Redesigning an antibody against ribosomal RNA large subunit methyltransferase H

The target is ribosomal RNA large subunit methyltransferase H from Gammaproteobacteria: MILNHYGIEQKVIKLNLIYIKNSKTKYIKEFENDLITRIKRLIEIKTIPLSHKKKFSSNKELINHEGELFMKELKDIDIFYCFDKEGEKFNSENFSKLIFSQNKTIHLIIGGAFGISADVKTKAKKLISFSDMEFSHEIFRIMLLEQIYRAQCIFTNHPYHQN

The starting antibody Fv, numbered sequentially along each chain: VH: QVQLVQSGAEVKKPGASVKVSCKASGYTFTDADMHWVRQAPGQRLEWMGWIRLGSGYTRYSQKFQDRVTITRDTSTTTAYMELSSLRSEDTAVYYCALDLYSSNTLAFQIWGQGTMVTVSS VL: DIVMTQSPDSLAVSLGERATINCKSSQSLYEELQEKNYLAWYQQKPGQPPNLLIYWASTRASGVPDRFSGSGSGTDFTLTISSLQAEDVAVYYCHQSYTVPDTFGGGTKVEIK

A model of the two together, with the target as the first chain:
């Protein structure tokens, strides 16, 4: 329990963002850099890329291989969350509550271009959805980073979240 | 251009408090995080805490958590660091430093001139 | 807290010669998504505040002469002064901003031999 100078409990969150490494356009890179920088001193965030060099002839083979990479990384992790459009719907307030209710490091999983394998999703504590819409994995990662920043602002009652 | 001007040197007795000011100019005040770093004679730099100037949100080093308060006044573009229950080992130069959002680096691009605080009986 | 260890504690170098300063962190400072190391180098002369030289391990700050260069990644970092000048006599500090609290190395005093 960490208190600020007013005696109010100040919760410090540790967060691992596990993702499939991809090439990025200049605009995506710049936006991610801005968001990570804004988050960095508020939440102890670590970004963990998973990658491979093999090429696959089918999306199913790719998804399965990516699933093996996630399962290896998550081998000793009890609780992690995946993002999937069919998951439980969260608004920004509920996402903030999820993030700031944790006593352990939070593990968030973002799939590659074609989603997350069933094996990984089955082991997740919860599947989370922000929208019924499809998004590219690059755009979704930016949306997630923005929502993490917003979640901290909600927790501290910062005016960033007023609409 | 961007400047940080700190209040003058102070001599304090053990048990007292000190409040150092840091007047900022040459940039939009709320577009930065401000850090406080001290340096005892012959010692390394020691981070004390920071404030997000836009929100007033603070984090402190655990070492100073119980004794340090960092605040700001956006109308005067001034930040403050108050250290209470002073001891002789708090004798140091106290710096304010800026991490400008425009640089996006988490390094301290601009430093105040420093404020010597001497704690002696 | 991330422990920052500099070596050597002091260094004497002839004018025009190369000075090399090492900094080691107890944890990786590399942010994978951004592909950047949160490691900075500062120069401090007596009676003056620190002056930023290098950020992101290897990027020179504005106005810093090109004889200053930074290298390394992860846990091992180096500041190099390729041709030491008289005005480079100072104490040099590394700084990590990867996790709170920010921490600094113990410093390396560079002198003219």
């Amino acid at each position: 329990m960490i208190l600020n100078h007013y005696g109010i409990e100040q919760k410090v969150i540790k967060l691992n963002l596990i993702y499939i490494k991809n090439s990025k356009t200049k605009y995506i890179k710049e936006f991610e850099n801005d968001l990570i920088t804004r988050i960095k001193r508020l939440i102890e965030i670590k970004t963990i890329p998973l990658s491979h060099k093999k090429k696959f002839s089918s999306n199913k083979e790719l998804i399965n291989h990516e699933g093996e990479l996630f399962m290896k990384e998550l081998k000793d992790i009890d609780i992690f969350y995946c993002f999937d459009k069919e998951g439980e719907k969260f608004n920004s307030e509920n996402f903030s509550k999820l993030i700031f209710s944790q006593n352990k490091t939070i593990h968030l999983i973002i799939g590659g271009a074609f989603g997350i394998s069933a094996d990984v999703k089955t082991k997740a504590k919860k599947l989370i959805s922000f929208s019924d819409m499809e998004f590219s994995h690059e755009i979704f990662r930016i949306m997630l980073l923005e929502q993490i920043y917003r979640a901290q602002c909600i927790f501290t009652n910062h005016p960033y979240h007023q609409n | 251009q961007v400047q940080l001007v700190q209040s003058g040197a102070e001599v304090k007795k053990p048990g007292a408090s000190v409040k150092v000011s840091c007047k900022a100019s040459g940039y939009t005040f709320t577009d930065a995080d401000m850090h406080w770093v001290r340096q005892a004679p012959g010692q390394r730099l020691e981070w004390m805490g920071w404030i997000r100037l836009g929100s007033g949100y603070t984090r402190y080093s655990q070492k100073f958590q119980d004794r340090v308060t960092i605040t700001r006044d956006t109308s005067t573009t001034t930040a403050y660091m108050e250290l209470s229950s002073l001891r002789s080992e708090d004798t140091a130069v106290y710096y304010c430093a800026l991490d400008l959002y425009s640089s996006n680096t988490l390094a301290f691009q601009i430093w105040g001139q420093g404020t010597m605080v001497t704690v002696s009986s | 807290d991330i422990v920052m260890t500099q070596s050597p504690d002091s260094l004497a170098v002839s004018l025009g010669e190369r000075a090399t300063i090492n900094c080691k962190s107890s944890q990786s400072l590399y942010e994978e998504l951004q592909e950047k190391n949160y490691l900075a180098w500062y120069q401090q002369k007596p009676g003056q505040p620190p002056n930023l030289l290098i950020y992101w391990a290897s990027t020179r700050a504005s106005g810093v002469p090109d004889r200053f260069s930074g290298s390394g990644s992860g846990t091992d970092f180096t500041l190099t002064i390729s041709s030491l000048q008289a005005e480079d006599v100072a104490v040099y500090y590394c700084h990590q901003s990867y996790t709170v609290p920010d921490t600094f190395g113990g410093g390396t005093k560079v002198e003219i031999k």

All structures and binding effects here are inferred by computation, not observed in experiments.

1. The first variant is heavy-chain p.Ser103Tyr / light-chain p.Glu32Asp. Ser103 has no lasting target contact, while Glu32 rests against target Pro49. Relative to the starting design, our first template, the pair is likely detrimental to binding. Asp32 gains a hydrogen bond to target Tyr19 and a salt bridge to Lys21, and Tyr103 finds no partner. Contacts around target Arg41 rearrange, but nothing clearly explains the decline.

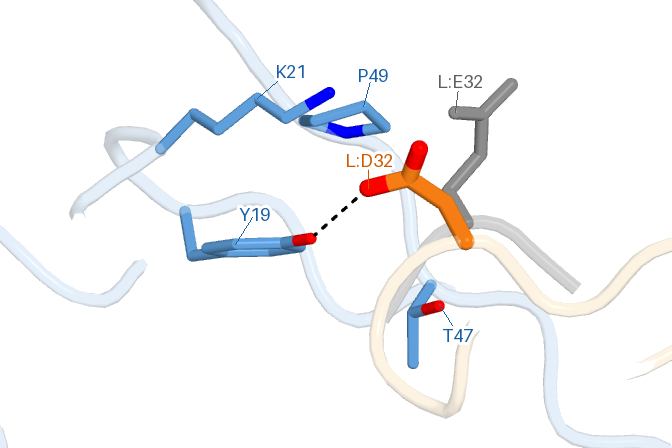
Light-chain p.Glu32Asp near target Tyr19, Lys21, Thr47 and Pro49, with the old side chain gray, the new one orange and target residues blue. Dashes in these pictures mark polar contacts in a single prediction; the text goes by what most predictions agree on, which may be fewer bonds.

2. Next comes heavy-chain p.Leu106Asp / light-chain p.Glu31Val. Leu106 lies against target Thr37 and Lys40, and Glu31 forms a salt bridge with Lys40 and a hydrogen bond with Thr47. Predicted affinity falls sharply, and no reliable binding arrangement emerges. Putting a charge into a packed position may be costly, as may removing polar bonds, but the two effects cannot be separated.

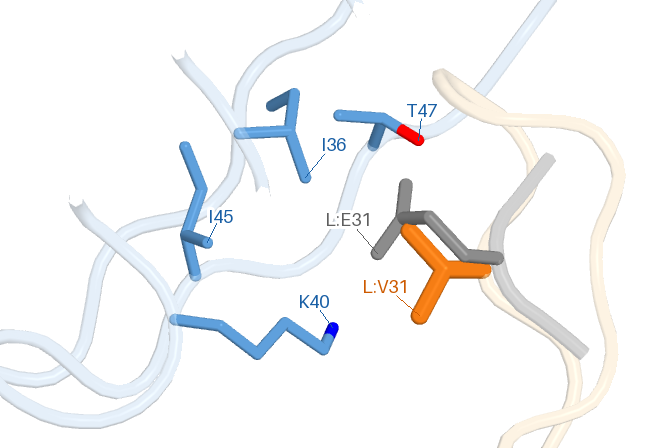
Light-chain p.Glu31Val laid onto the earlier design's pose, near target Ile36, Lys40, Ile45 and Thr47.

3. In heavy-chain p.Ser55Ala/p.Thr58Lys, the outgoing serine touches target His158 and the threonine grazes Gln10. The swaps appear inconsequential for predicted binding. Ala55 only brushes the target, while Lys58 meets target Leu3 through packing and a backbone hydrogen bond. These may be peripheral contacts of little value, and the template stays.

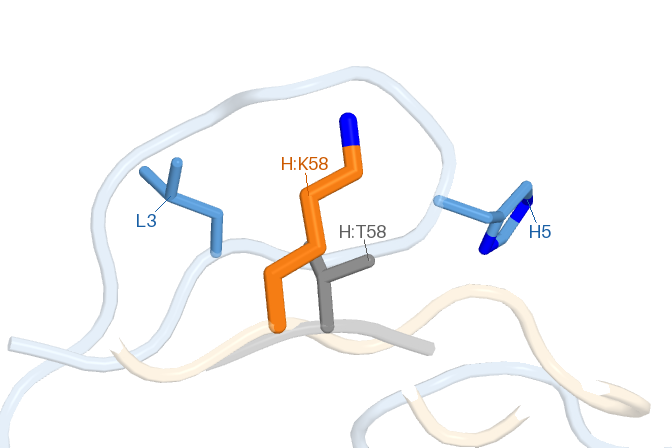
Heavy-chain p.Thr58Lys beside target Leu3 and His5.

4. Light-chain p.Leu33Glu/p.Ser97Asp introduces two acids. Leu33 nestles among target Tyr19, Glu32, Ile36, Thr47 and Arg141, whereas Ser97 just skims Lys40 and Arg41. This variant is predicted to be a much weaker binder than the template, with no trustworthy placement on the target. Burying a carboxylate in leucine's partly hydrophobic niche is a plausible cause, though Asp97 may contribute.

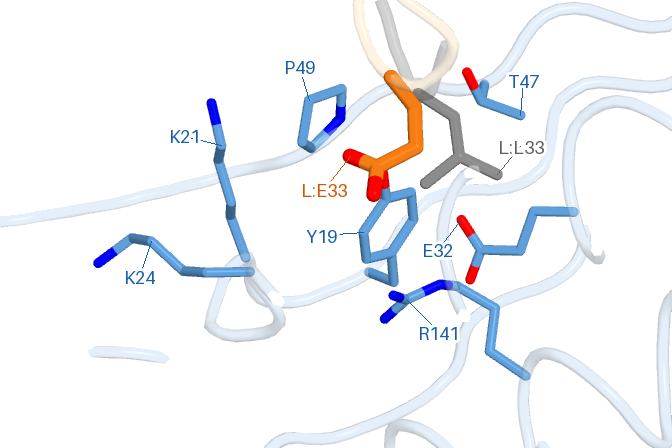
Light-chain p.Leu33Glu with target Tyr19, Lys21, Lys24, Glu32, Thr47, Pro49 and Arg141.

5. Heavy-chain p.Trp50Val / light-chain p.Asp102Gly alters two neighbors of target Arg41. Trp50 leans on it and on Leu42, and Asp102 forms a salt bridge with it. Given these swaps, the model expects greatly diminished binding, and it settles on no convincing complex. Losing the large ring may leave a gap, although the simultaneous loss of the acid prevents blaming either swap.

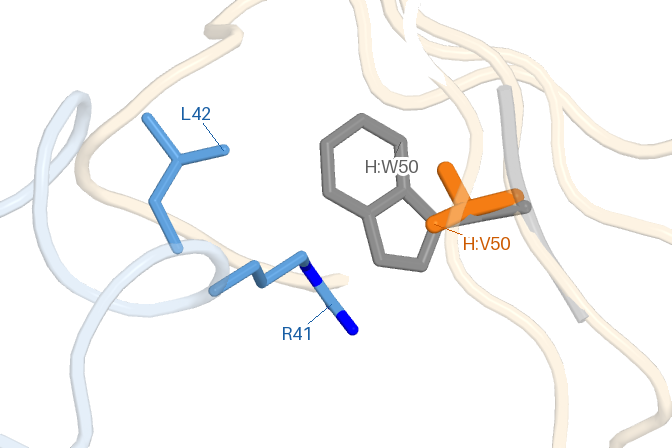
Heavy-chain p.Trp50Val laid onto the earlier design's pose, beside target Arg41 and Leu42.

6. Heavy-chain p.Ser55Ile/p.Tyr57Glu replaces a serine touching target His158 and a tyrosine lying across Leu42 and Thr156. The new sequence is predicted to bind about as tightly as the template, which stays. Ile55 keeps the His158 contact, and Glu57 still reaches Leu42 but loses Thr156. This edge seems to accommodate quite different side chains.

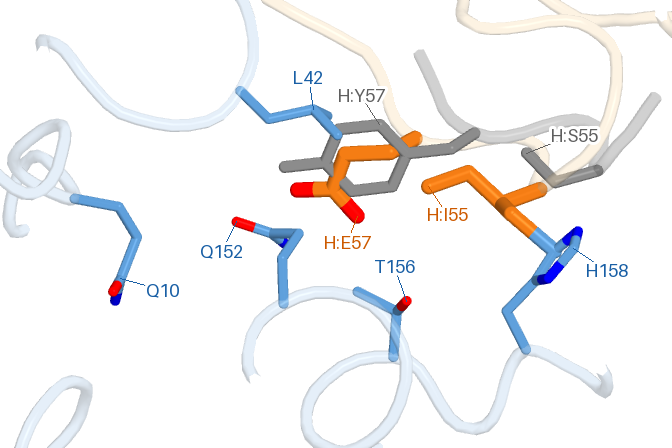
Heavy-chain p.Ser55Ile/p.Tyr57Glu near target Gln10, Leu42, Gln152, Thr156 and His158.

7. The next variant is heavy-chain p.Asn104Arg / light-chain p.Lys36Leu. Asn104 hydrogen-bonds to target Thr37, and Lys36 hardly reaches Asn33. The pair is likely beneficial for binding and becomes the template. Arg104 lies along target Asn33 and Asp34, forming a salt bridge with the latter, while Leu36 remains marginal. Charge pairing may outweigh the hydrogen bonds lost from position 104 and light-chain Gln34, but Leu36 could also be helping indirectly.

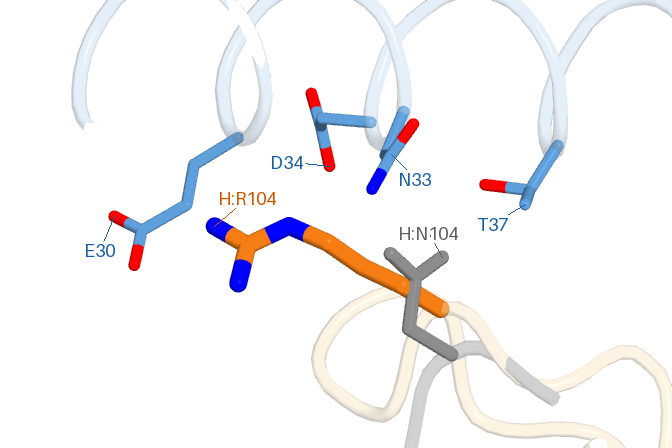
Heavy-chain p.Asn104Arg beside target Glu30, Asn33, Asp34 and Thr37.

8. Heavy-chain p.Tyr101Phe / light-chain p.Tyr38Ser changes two tyrosines, which rest on target Arg38 and Lys40, respectively. Predicted affinity holds steady, and neither swap is kept. Phe101 preserves the Arg38 contact, suggesting that the hydroxyl is dispensable here. Ser38 loses touch with the target, perhaps offset by light-chain Trp56 settling against target Thr37.

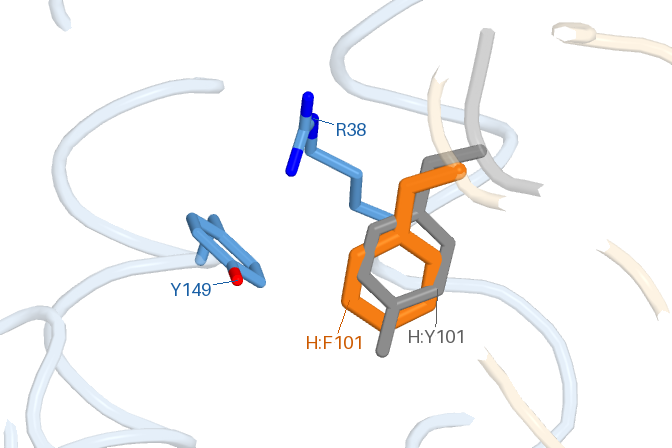
Heavy-chain p.Tyr101Phe with target Arg38 and Tyr149.

9. With heavy-chain p.Ser55Arg/p.Arg104Pro, the serine touching target Thr156 and His158 goes, as does the arginine paired with Asp34. The combination appears strongly detrimental to modelled binding. Arg55 contacts target Pro159 instead, and Pro104 sits against Thr37. Proline cannot form the salt bridge or donate hydrogen bonds, and it may distort the CDR-H3 loop. The long, charged Arg55 could share responsibility.

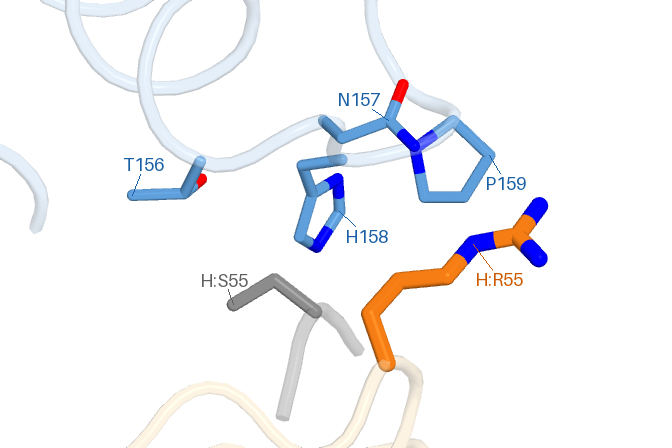
Heavy-chain p.Ser55Arg near target Thr156, Asn157, His158 and Pro159.

10. Light-chain p.Glu32Asp/p.Ser97Gly revisits the glutamate on target Pro49 and replaces a serine that grazes Arg41. The variant is predicted to bind about as effectively as the template and is not adopted. Asp32 again bonds with target Tyr19 and Lys21, while Gly97 stays marginal. The extra bonds may be too exposed to add much. This also casts suspicion on heavy-chain Tyr103 in the first variant, though the backgrounds differ.

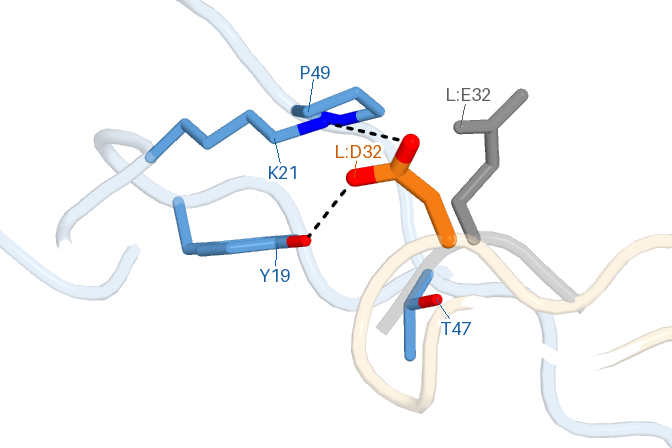
Light-chain p.Glu32Asp with target Tyr19, Lys21, Thr47 and Pro49.

11. Heavy-chain p.Arg104Asn / light-chain p.Pro101Gln restores the original asparagine in place of the arginine paired with target Asp34, and replaces a proline with no stable target contact. The model expects improved binding, making this the template. The antibody shifts on the target, and Asn104 now hydrogen-bonds to target Asp34 and Arg41. Heavy-chain Asp33 gains a salt bridge to Arg41, and heavy-chain Arg52 bonds with target Gln152 and Thr156. Gln101 makes no lasting contact, but since Asn104 sat differently at the start, removing the proline may help the antibody reseat.

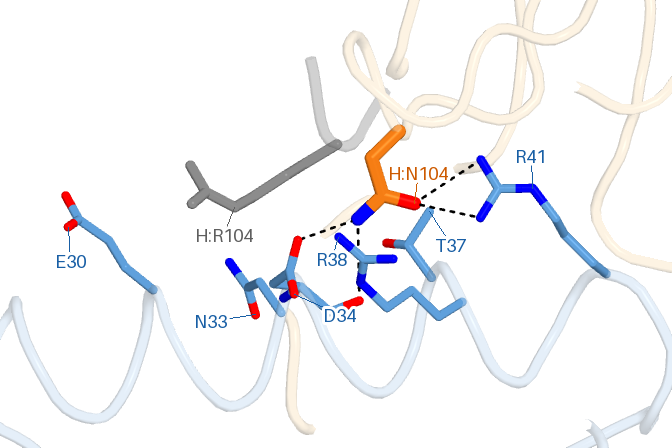
Heavy-chain p.Arg104Asn among target Glu30, Asn33, Asp34, Thr37, Arg38 and Arg41.

12. Heavy-chain p.Tyr101Ser / light-chain p.Leu33Val shrinks two side chains. Tyr101 now rests on target Arg41 and His158, and Leu33 still fills its niche around target Tyr19 and Ile36. This sequence is predicted to bind far more loosely. Ser101 offers only a backbone hydrogen bond to target Arg38, and Val33 touches just Thr47 and Pro49. Lost packing at either site, or both, is the likely reason.

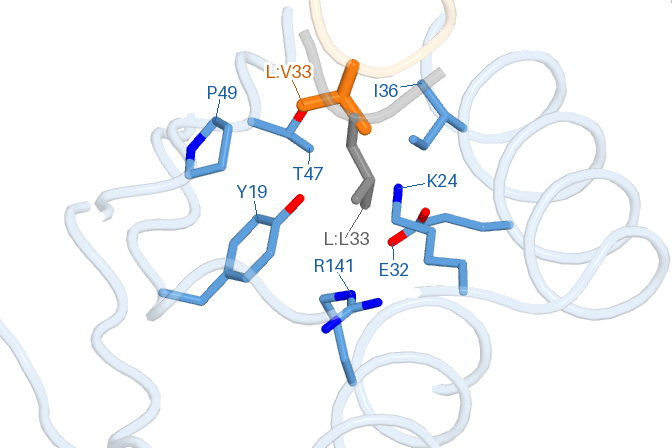
Light-chain p.Leu33Val with target Tyr19, Lys24, Glu32, Ile36, Thr47, Pro49 and Arg141.

13. Next is heavy-chain p.Arg52His / light-chain p.Thr99Asn. Arg52 bonds with target Gln152 and Thr156 but sits near the like-charged Arg41, while Thr99 touches target Glu44. The pair is likely neutral for binding, so the template stands. His52 hydrogen-bonds to target His158, and Asn99 keeps the Glu44 contact. Relief from charge repulsion may balance the bonds given up.

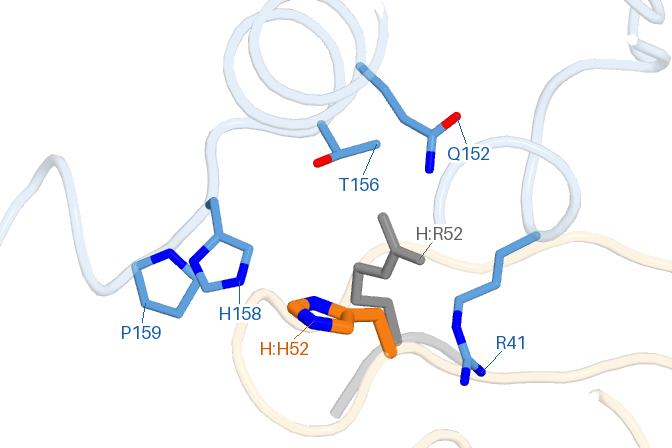
Heavy-chain p.Arg52His near target Arg41, Gln152, Thr156, His158 and Pro159.

14. Heavy-chain p.Gly54Ser / light-chain p.Asp102Met changes two residues that have no persistent target contact in the shifted complex. Predicted affinity rises, and both swaps are kept. Ser54 meets target Pro159 and neighboring Ser55 reaches Asn157, while Met102 stays out of contact. Closer packing may help, as might removing an acid that no longer pairs with target Arg41. The gain comes even though light-chain Glu31 loses its salt bridge to target Lys40.

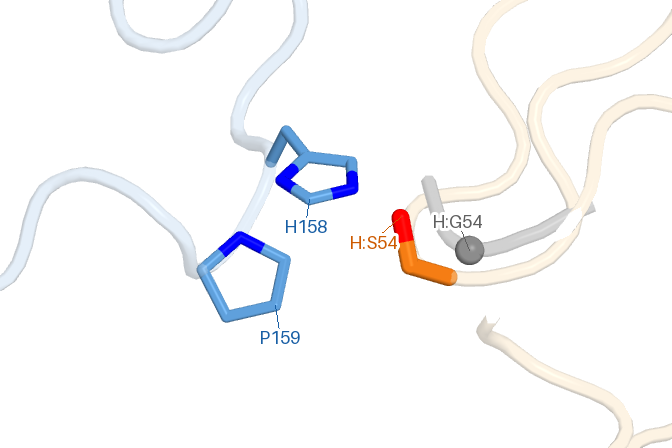
Heavy-chain p.Gly54Ser beside target His158 and Pro159.

That last variant is the best overall, with a confidently modelled interface and much better predicted binding than the start. It carries heavy-chain p.Gly54Ser and light-chain p.Lys36Leu/p.Pro101Gln/p.Asp102Met.

Its sequence is: VH: QVQLVQSGAEVKKPGASVKVSCKASGYTFTDADMHWVRQAPGQRLEWMGWIRLSSGYTRYSQKFQDRVTITRDTSTTTAYMELSSLRSEDTAVYYCALDLYSSNTLAFQIWGQGTMVTVSS VL: DIVMTQSPDSLAVSLGERATINCKSSQSLYEELQELNYLAWYQQKPGQPPNLLIYWASTRASGVPDRFSGSGSGTDFTLTISSLQAEDVAVYYCHQSYTVQMTFGGGTKVEIK

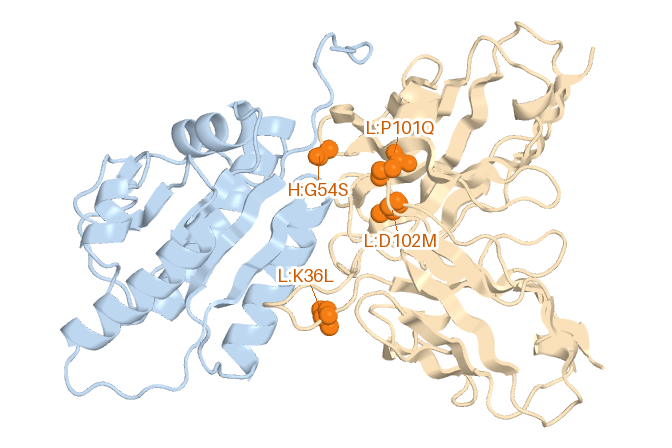
The final complex, with the target pale blue, the binder pale orange and side chains that differ from the start as orange spheres.

The predictions favor a binder that surrounds target Arg41 and the helix leading up to it. On the heavy chain, that means acids at 33 and 99 to pair with Arg41, an aromatic ring at 101, a hydrogen-bonding asparagine at 104 and leucine at 106 against target Thr37 and Lys40. Heavy-chain Trp50 and Tyr57 cover target Leu42, while Arg52, Ser54 and Ser55 engage target Gln152 and Thr156 through Pro159. On the light chain, the favored arrangement has Leu33 filling the niche by target Tyr19 and Ile36, with Glu31 hydrogen-bonded to target Thr47.

The predictions argue against shrinking heavy-chain Trp50 or Tyr101, shortening light-chain Leu33, putting an acid in place of that leucine or heavy-chain Leu106, and placing proline at heavy-chain 104. Each warning comes from paired swaps, so individual blame remains uncertain. Extra polar bonds at the rim bring no clear predicted gain, while positions that hardly touch the target are worth exploring, since every improved variant changes at least one.